Scientist: The chemical problem here is a mixed surface. The target, the iron-molybdenum cofactor biosynthesis protein from candidate division WOR-3 bacterium, offers a greasy patch ringed by lysines, acids and exposed backbone. A nanobody has to fill the patch and still satisfy the charges around it. These are the two starting sequences.

Target: MIKKIATASEDGKVLSSHFGRAKGFVIIEVENSEIKSISFVPNSEPCGNHECDEYHGEHHSRGSKHERILKNLEGVDIVIAGGMGGAIYEELKRAGKQVFITDQRDIMEAIKLLLEGKLDNLEELLH

Starting nanobody: QVQLVESGGGLVQAGDSLRLSCAASGRVSSRGFSGWFRQALGKEREFVAVIRLIDGIAYYTDSVKGRFTISRDNAKNTVYLQMNSLKPEDTAVYYCARAEYLPRDDWDREQFWDYWGQGTQVTVSS

Predicted starting complex, target first:
């Protein structure tokens, strides 16, 4: 089974403790405990009212920061973060995502632990 | 890509022991988690036990702790549930399941288990 993992990062190597405000996400696809791809996706700000982000209808609000985060994580199964707010944490879990809050700093080390089944979820690191 | 087959269920008397087996086939890994759930008639399916396959560390729901033991034989791709001191309340269909990635707080959430067996009936009479 293919799973998609998102990690928030400023530099593509270290986990951010500010999940929703990180410069981007490292997206890892795994199958049978093997990494199939790794990419970095910048955490873009919404375009204001410009057509690049425009949907049907005129609207001046694109919803909450949490709605933007959930949209950026569409198709992601697993989230790994160094920290995040409790509200977004609960929203991710309600959206059916598995969430690992970790004190690991290196993304690839966190992935290694995940693949070994040894990555813990440390809720005490929620803000 | 993974198929799970439970065996070992049956009718036993209270106080008896029974061992369930869960054989995995297909693209099987020695990593991840195997677990057992059970569903009594008219009830929701509930978590029973989980084992982390790489090192054999196990956890149990409170109602079976001390009576049930989950174990694995990675060479045979098989997981076992040894059920001792069986009670009528243990009567259920027992399902084995496997997950590749599973944080501790998600063990009892069925949606995060990737593969499921068809179940085996355990009936404990008084």
């Amino acid at each position: 089974m293919i799973k998609k993992i998102a990690t928030a990062s400023e530099d593509g190597k270290v986990l951010s403790s500010h999940f929703g405000r990180a410069k981007g996400f490292v997206i890892i696809e795994v199958e049978n405990s093997e990494i199939k791809s790794i990419s970095f996706v910048p955490n873009s700000e919404p375009c204001g009212n410009h057509e690049c982000d425009e949907y049907h209808g005129e609207h001046h609000s694109r919803g909450s920061k949490h709605e933007r985060i959930l949209k950026n994580l569409e198709g992601v199964d697993i989230v790994i973060a160094g920290g995040m707010g409790g509200a977004i944490y609960e929203e991710l879990k309600r959206a059916g995502k598995q969430v690992f809050i970790t004190d690991q700093r290196d993304i690839m080390e966190a992935i290694k632990l995940l693949l070994e089944g040894k990555l813990d979820n440390l809720e005490e690191l929620l803000h | 890509q993974v198929q799970l087959v439970e065996s070992g269920g049956g009718l036993v008397q209270a106080g008896d022991s029974l061992r369930l087996s869960c054989a995995a086939s297909g693209r099987v890994s020695s990593r991840g988690f195997s677990g057992w759930f059970r569903q009594a008639l008219g009830k929701e399916r509930e978590f029973v036990a989980v084992i982390r396959l790489i090192d054999g560390i196990a956890y149990y729901t409170d109602s079976v702790k001390g009576r049930f033991t989950i174990s694995r034989d990675n060479a045979k791709n098989t997981v076992y549930l040894q059920m001792n001191s069986l009670k009528p309340e243990d009567t259920a269909v027992y399902y084995c399941a496997r997950a590749e990635y599973l944080p501790r707080d998600d063990w009892d959430r069925e949606q995060f288990w990737d593969y499921w067996g068809q179940g085996t009936q355990v009936t404990v009479s008084s």

Colleague: Structures and outcomes alike are computed, not measured: each replacement's effect is inferred from how a structure prediction model rates the interface. In the starting model, the binder's Y101, in CDR3, lies against the target's K3, V30, I78, L114 and L115. Around it, the binder's D105 and D106 pair with the target's K93, and its D114 pairs with K3. F112 covers G96, K97 and Q98, while F33 in CDR1 and R52 in CDR2 meet G117.

Scientist: Start at the end of CDR3. Evaluate the effect of D114E on the binder's affinity for the target.

Colleague: No discernible effect on affinity is predicted, so D114 stays in the working design. The aspartate touches the target's M1 and forms a salt bridge with K3. Glutamate keeps the salt bridge but loses the M1 contact. Presumably the shared negative charge matters more here than the extra length.

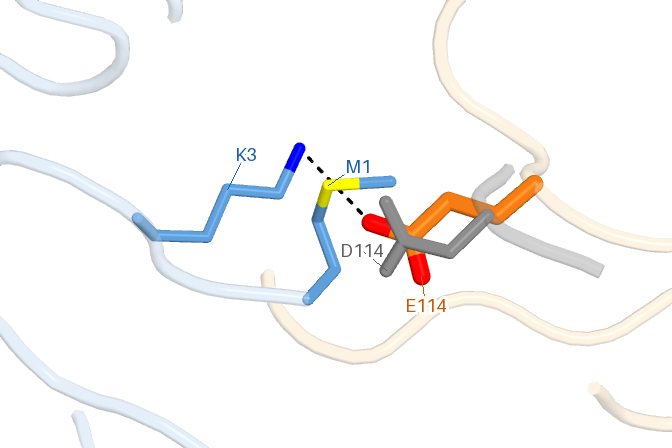
Close-up of D114E, with the old side chain in gray, the new one in orange and the target's M1 and K3 in blue. Each close-up shows one of several predicted models, with close polar atoms joined by dashes; the text counts only contacts that most of the models share.

Scientist: Next, a trial with two CDR3 replacements, Y101F and D105S. Would this variant bind the target less well than the working design?

Colleague: No, it is predicted to bind better, and both replacements are carried forward. F101 keeps every contact Y101 had with the target, including the hydrogen bond from its own backbone to Q98. D105 gives up a salt bridge with K93 and hydrogen bonds to Y89 and N121, but it also sat near the like-charged E123. S105 only grazes K93 and N121. Relief from that repulsion may help, though the trial can't say which replacement earns the gain.

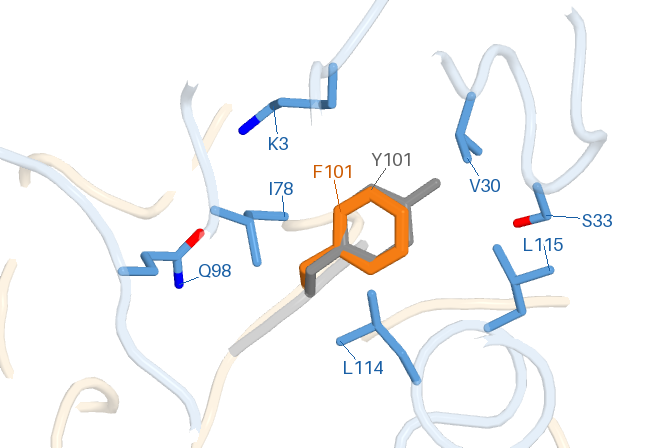
Close-up of Y101F, with the target's K3, V30, S33, I78, Q98, L114 and L115.

Scientist: With P103F, also in CDR3, is binding to the target tightened or loosened?

Colleague: Loosened, and badly, by the prediction; P103 stays. In the working design this proline rests against the target's F100. With phenylalanine, the model no longer places the binder reliably, so there are no new contacts to read. A likely reason is size: the ring may be too bulky for this spot.

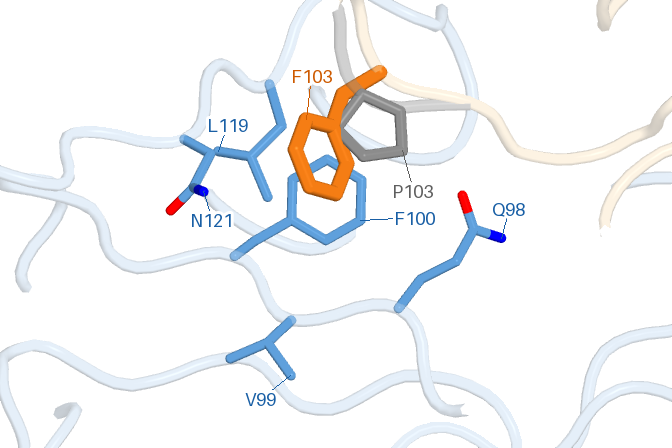
Close-up of P103F, with the target's Q98, V99, F100, L119 and N121.

Scientist: What happens to affinity for the target when F101L and D114N are introduced into the binder together?

Colleague: Affinity is predicted to fall sharply, and neither replacement is kept. F101 fills the greasy patch formed by V30, I78, L114 and L115, and D114 holds K3 through a salt bridge. The variant has no dependable modelled pose. Leucine is smaller and lacks the aromatic ring, while asparagine lacks the charge to pair with K3. Either loss could contribute, and the trial doesn't separate them.

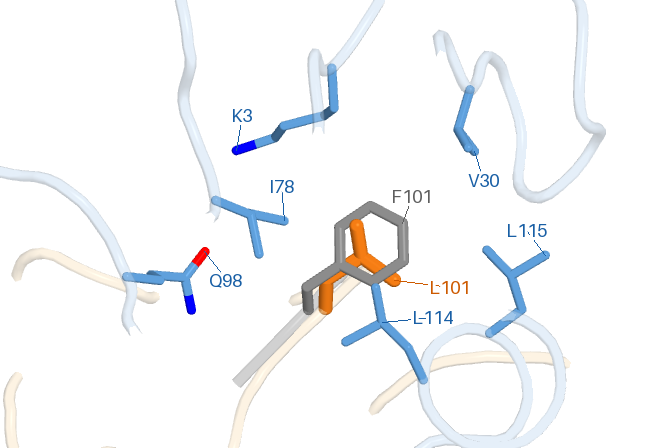
Close-up of F101L, with the target's K3, V30, I78, Q98, L114 and L115.

Scientist: Moving to CDR2, evaluate the effect of D55N on affinity for the target.

Colleague: Affinity is predicted to hold about level, so D55 remains. It sits at the edge, only just reaching the target's K118, and N55 makes no lasting contact. Elsewhere, the binder's R27 gains contacts with N32 and R52 gains a salt bridge with D120, while F33 loses G117 and D106 loses K93. Those shifts don't add up to a clear explanation, but a side chain this peripheral probably has little to lose.

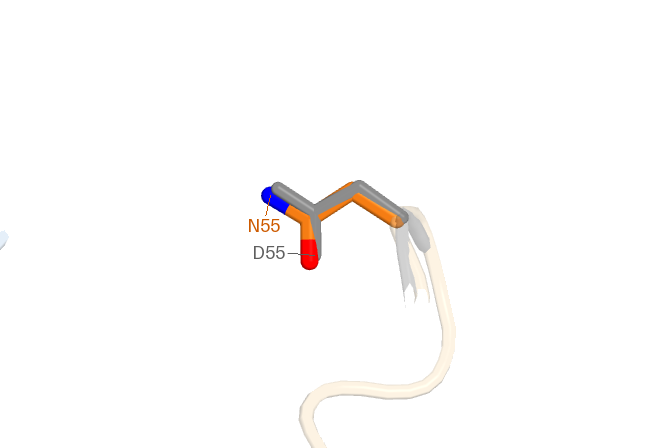
Close-up of D55N, with the old binder laid onto the new pose and no target residue close enough to be drawn.

Scientist: Now S29T in CDR1 with F112L in CDR3. Would that variant bind the target less well than the working design?

Colleague: Yes, less well, according to the prediction, so both original residues stay. S29 is marginal, just reaching the target's S33, and T29 loses even that. F112 spreads over G96, K97 and Q98, whereas L112 keeps only Q98. Leucine's smaller, non-aromatic side chain plausibly covers less surface. A new hydrogen bond from the binder's R109 to the backbone of K93 doesn't make up the difference.

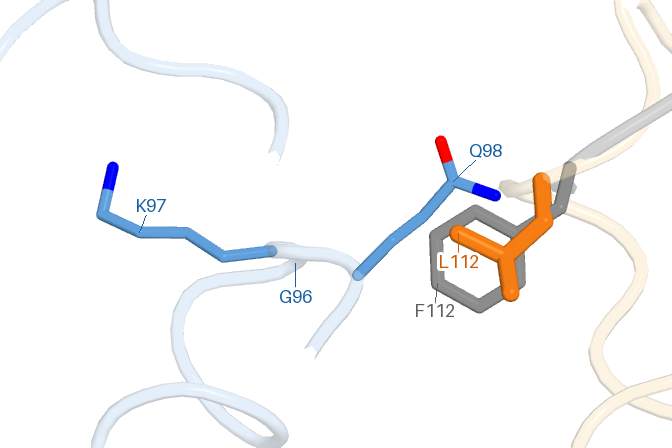
Close-up of F112L, with the target's G96, K97 and Q98.

Scientist: With S29D and F101M together, is binding tightened or loosened?

Colleague: Loosened, the model suggests, and the working design is unchanged. D29 touches the target's S33 as lightly as S29 did. M101 keeps K3, I78, L114 and the backbone hydrogen bond to Q98, but loses V30 and L115. Methionine is greasy but not aromatic, so it may fill the patch less completely. The pairing still leaves some doubt about how much each replacement costs.

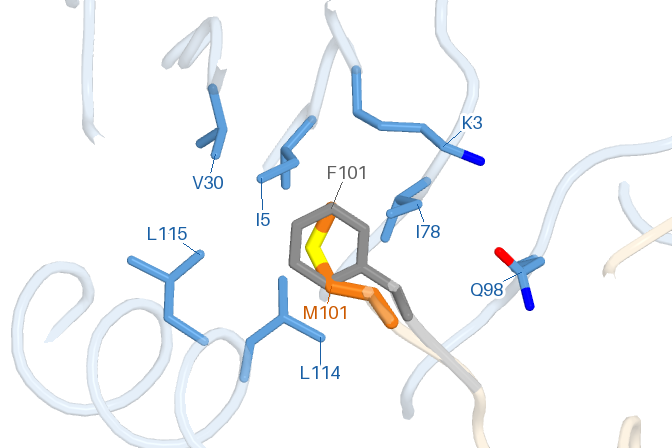
Close-up of F101M, with the target's K3, I5, V30, I78, Q98, L114 and L115.

Scientist: What happens to affinity when L102I and F112Y, both in CDR3, are introduced?

Colleague: Affinity is predicted to rise, and both replacements join the working design. I102 makes the same slight contacts with the target's Q98 and F100 as L102 did. Y112 gives up some of the contact F112 had with G96 and K97, but its side chain now hydrogen-bonds to the backbone of K97 while still covering Q98. That added polar contact is a reasonable source of the gain, though L102I isn't tested separately. The binder's E100 also gains a hydrogen bond to S33, and P103 now touches N121.

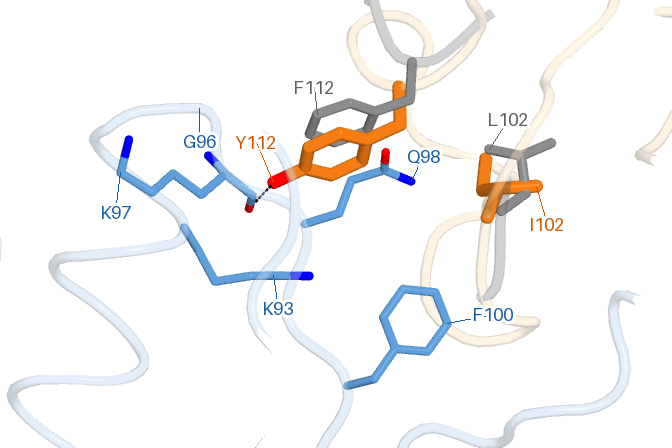
Close-up of F112Y and L102I, with the target's K93, G96, K97, Q98 and F100.

Scientist: Evaluate the effect of S29Y plus P103W on affinity for the target.

Colleague: A large decrease in affinity is predicted, so neither is carried forward. S29 lies lightly beside the target's N32 and S33, and P103 rests on F100 and N121. The variant's binding pose can't be modelled with confidence. Both new side chains are large aromatics replacing small ones, so crowding is a fair inference, but its location is unresolved.

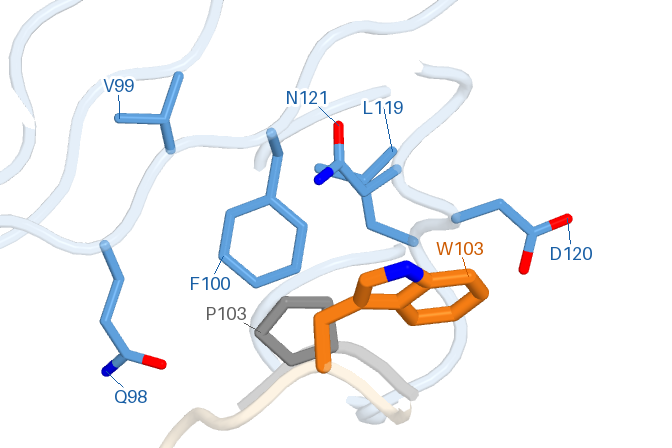
Close-up of P103W, with the target's Q98, V99, F100, L119, D120 and N121.

Scientist: Then F101E with S105Y. Would this variant bind less well than the working design?

Colleague: Yes, far less well, by the prediction, and F101 and S105 stay. F101 occupies the greasy patch, and S105 now hydrogen-bonds to the target's N121. No trustworthy pose emerges for the variant. Glutamate would bring a negative charge among V30, I78, L114 and L115, which is probably costly, though the much larger Y105 could also do harm.

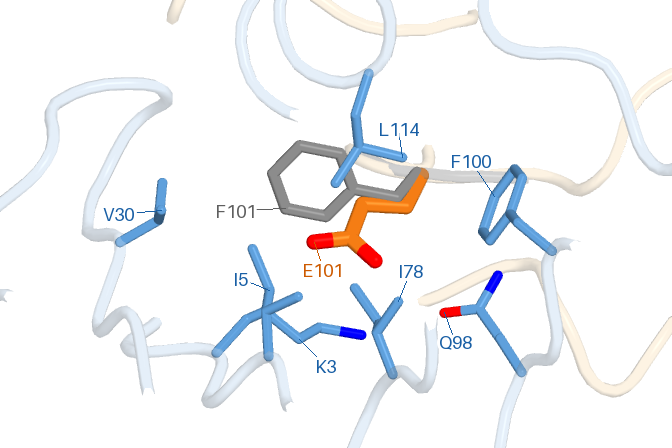
Close-up of F101E, with the variant laid onto the earlier design's pose and the target's K3, I5, V30, I78, Q98, F100 and L114.

Scientist: With E100F and I102L, is binding to the target tightened or loosened?

Colleague: Loosened, as predicted, so E100 and I102 remain. E100's side chain hydrogen-bonds to the backbone of the target's N32 and S33, and to S33's side chain. F100 in the binder merely lies against N32. L102 keeps the same light contacts as I102. The likelier cost is the lost hydrogen bonding, which a phenylalanine side chain can't supply, but the two replacements aren't separated.

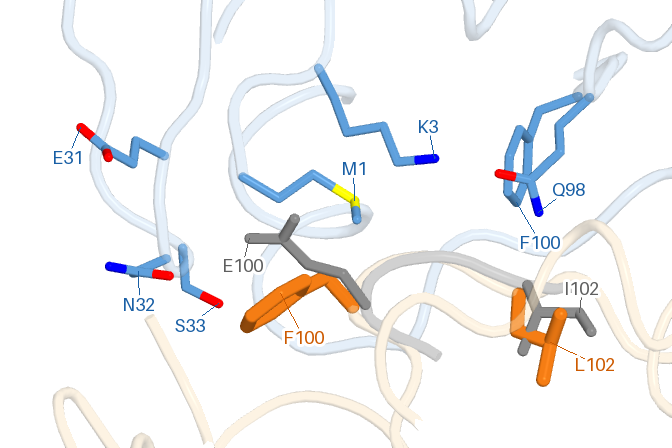
Close-up of E100F and I102L, with the target's M1, K3, E31, N32, S33, Q98 and F100.

Scientist: What happens to affinity when D114R is introduced alone?

Colleague: Affinity is predicted to fall, and D114 stays. The aspartate touches the target's M1 and pairs with K3. R114 still touches M1 but puts a positive charge near the positive K3, so repulsion probably replaces attraction. The binder's E100 also loses its hydrogen bonds to S33, and F101 loses V30.

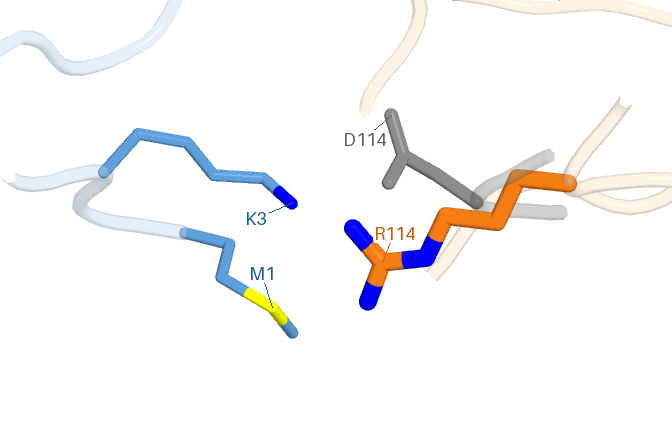
Close-up of D114R, with the target's M1 and K3.

Scientist: Evaluate the effect of R31N in CDR1 with D106G in CDR3.

Colleague: Affinity is predicted to decrease greatly, so both original residues are retained. In the working design R31 lies against the target's S33, and D106 forms a salt bridge with K93. The variant yields no reliable pose. Glycine has no side chain to pair with K93, and asparagine is shorter than arginine and uncharged; the trial doesn't show which change matters more.

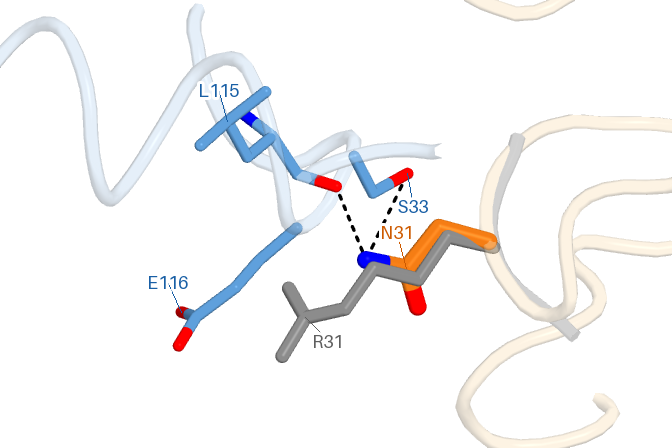
Close-up of R31N, with the target's S33, L115 and E116.

Scientist: Back to position 103, with P103S alone. Would it bind the target less well than the working design?

Colleague: No, it is predicted to bind better, and S103 enters the working design. The contacts don't explain this: serine keeps F100 but loses N121, and elsewhere R27's salt bridge with E31 and E100's hydrogen bond to S33's side chain disappear. Serine's small size may simply suit a tight spot.

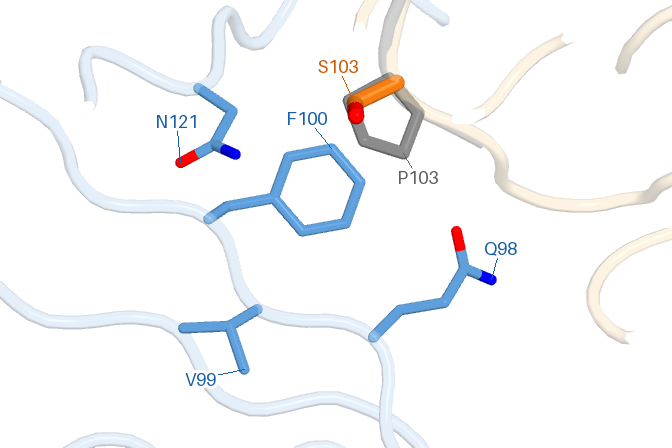
Close-up of P103S, with the target's Q98, V99, F100 and N121.

Scientist: With F33N in CDR1 and D114N in CDR3, is binding tightened or loosened?

Colleague: Loosened, and by a wide margin, in the prediction; neither is kept. F33 lies against the target's G117. N33 instead hydrogen-bonds to G117's backbone, while N114 loses both M1 and the salt bridge with K3. R52 also lets go of G117. New contacts, including a salt bridge between the binder's D55 and K118, don't compensate. Losing D114's charge is a plausible part of the cost, but F33N may share it.

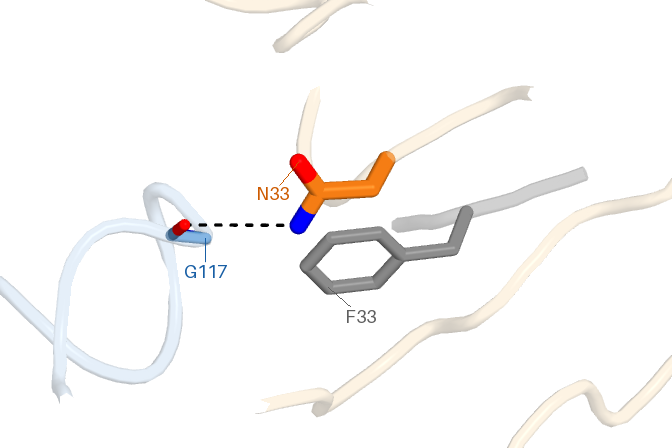
Close-up of F33N, with the target's G117.

Scientist: Which design is the overall best, then?

Colleague: The one carrying Y101F, L102I, P103S, D105S and F112Y. It is predicted to bind far better than the starting nanobody, though its modelled interface is only moderately confident and real binding remains unknown.

Final nanobody: QVQLVESGGGLVQAGDSLRLSCAASGRVSSRGFSGWFRQALGKEREFVAVIRLIDGIAYYTDSVKGRFTISRDNAKNTVYLQMNSLKPEDTAVYYCARAEFISRSDWDREQYWDYWGQGTQVTVSS

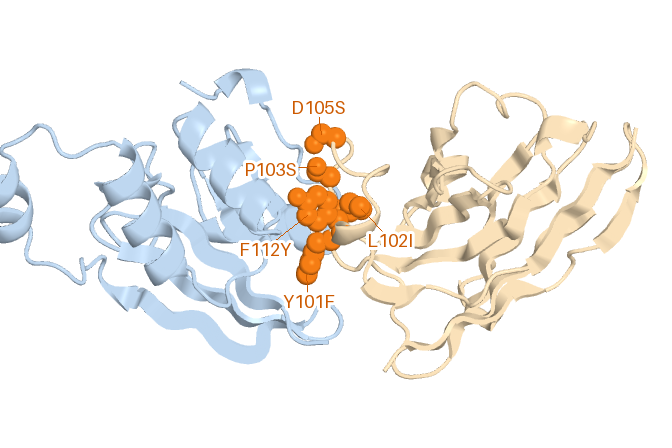
The whole final complex, with the target in pale blue, the binder in pale orange and the side chains that differ from the start as orange spheres.

Scientist: What does this target want from a binder?

Colleague: The predictions favor a large aromatic at binder position 101 to fill the patch of V30, I78, L114 and L115. Phenylalanine serves well; leucine, methionine and glutamate all appear in weaker variants, though always alongside another replacement. Position 114 wants a negative charge facing K3: aspartate and glutamate rank alike, arginine alone is worse, and asparagine appears only in pairs that fail badly.

At 112, an aromatic that can also hydrogen-bond looks best, with tyrosine reaching K97's backbone. At 103, keep the side chain small: serine beats proline, phenylalanine alone is far worse, and tryptophan falls in a failing pair. E100 is worth keeping for its hydrogen bonds to the N32 and S33 stretch, and D106 for K93. F33 and R52 cover G117. The evidence for E100, D106 and F33 comes from paired replacements, and R52 is never tested.

Not every acid is needed. Serine at 105 belongs to an improved pair, and D55 can become asparagine with little predicted change. What to avoid is bulk at 103, positive charge beside K3, and a charged side chain in the greasy patch.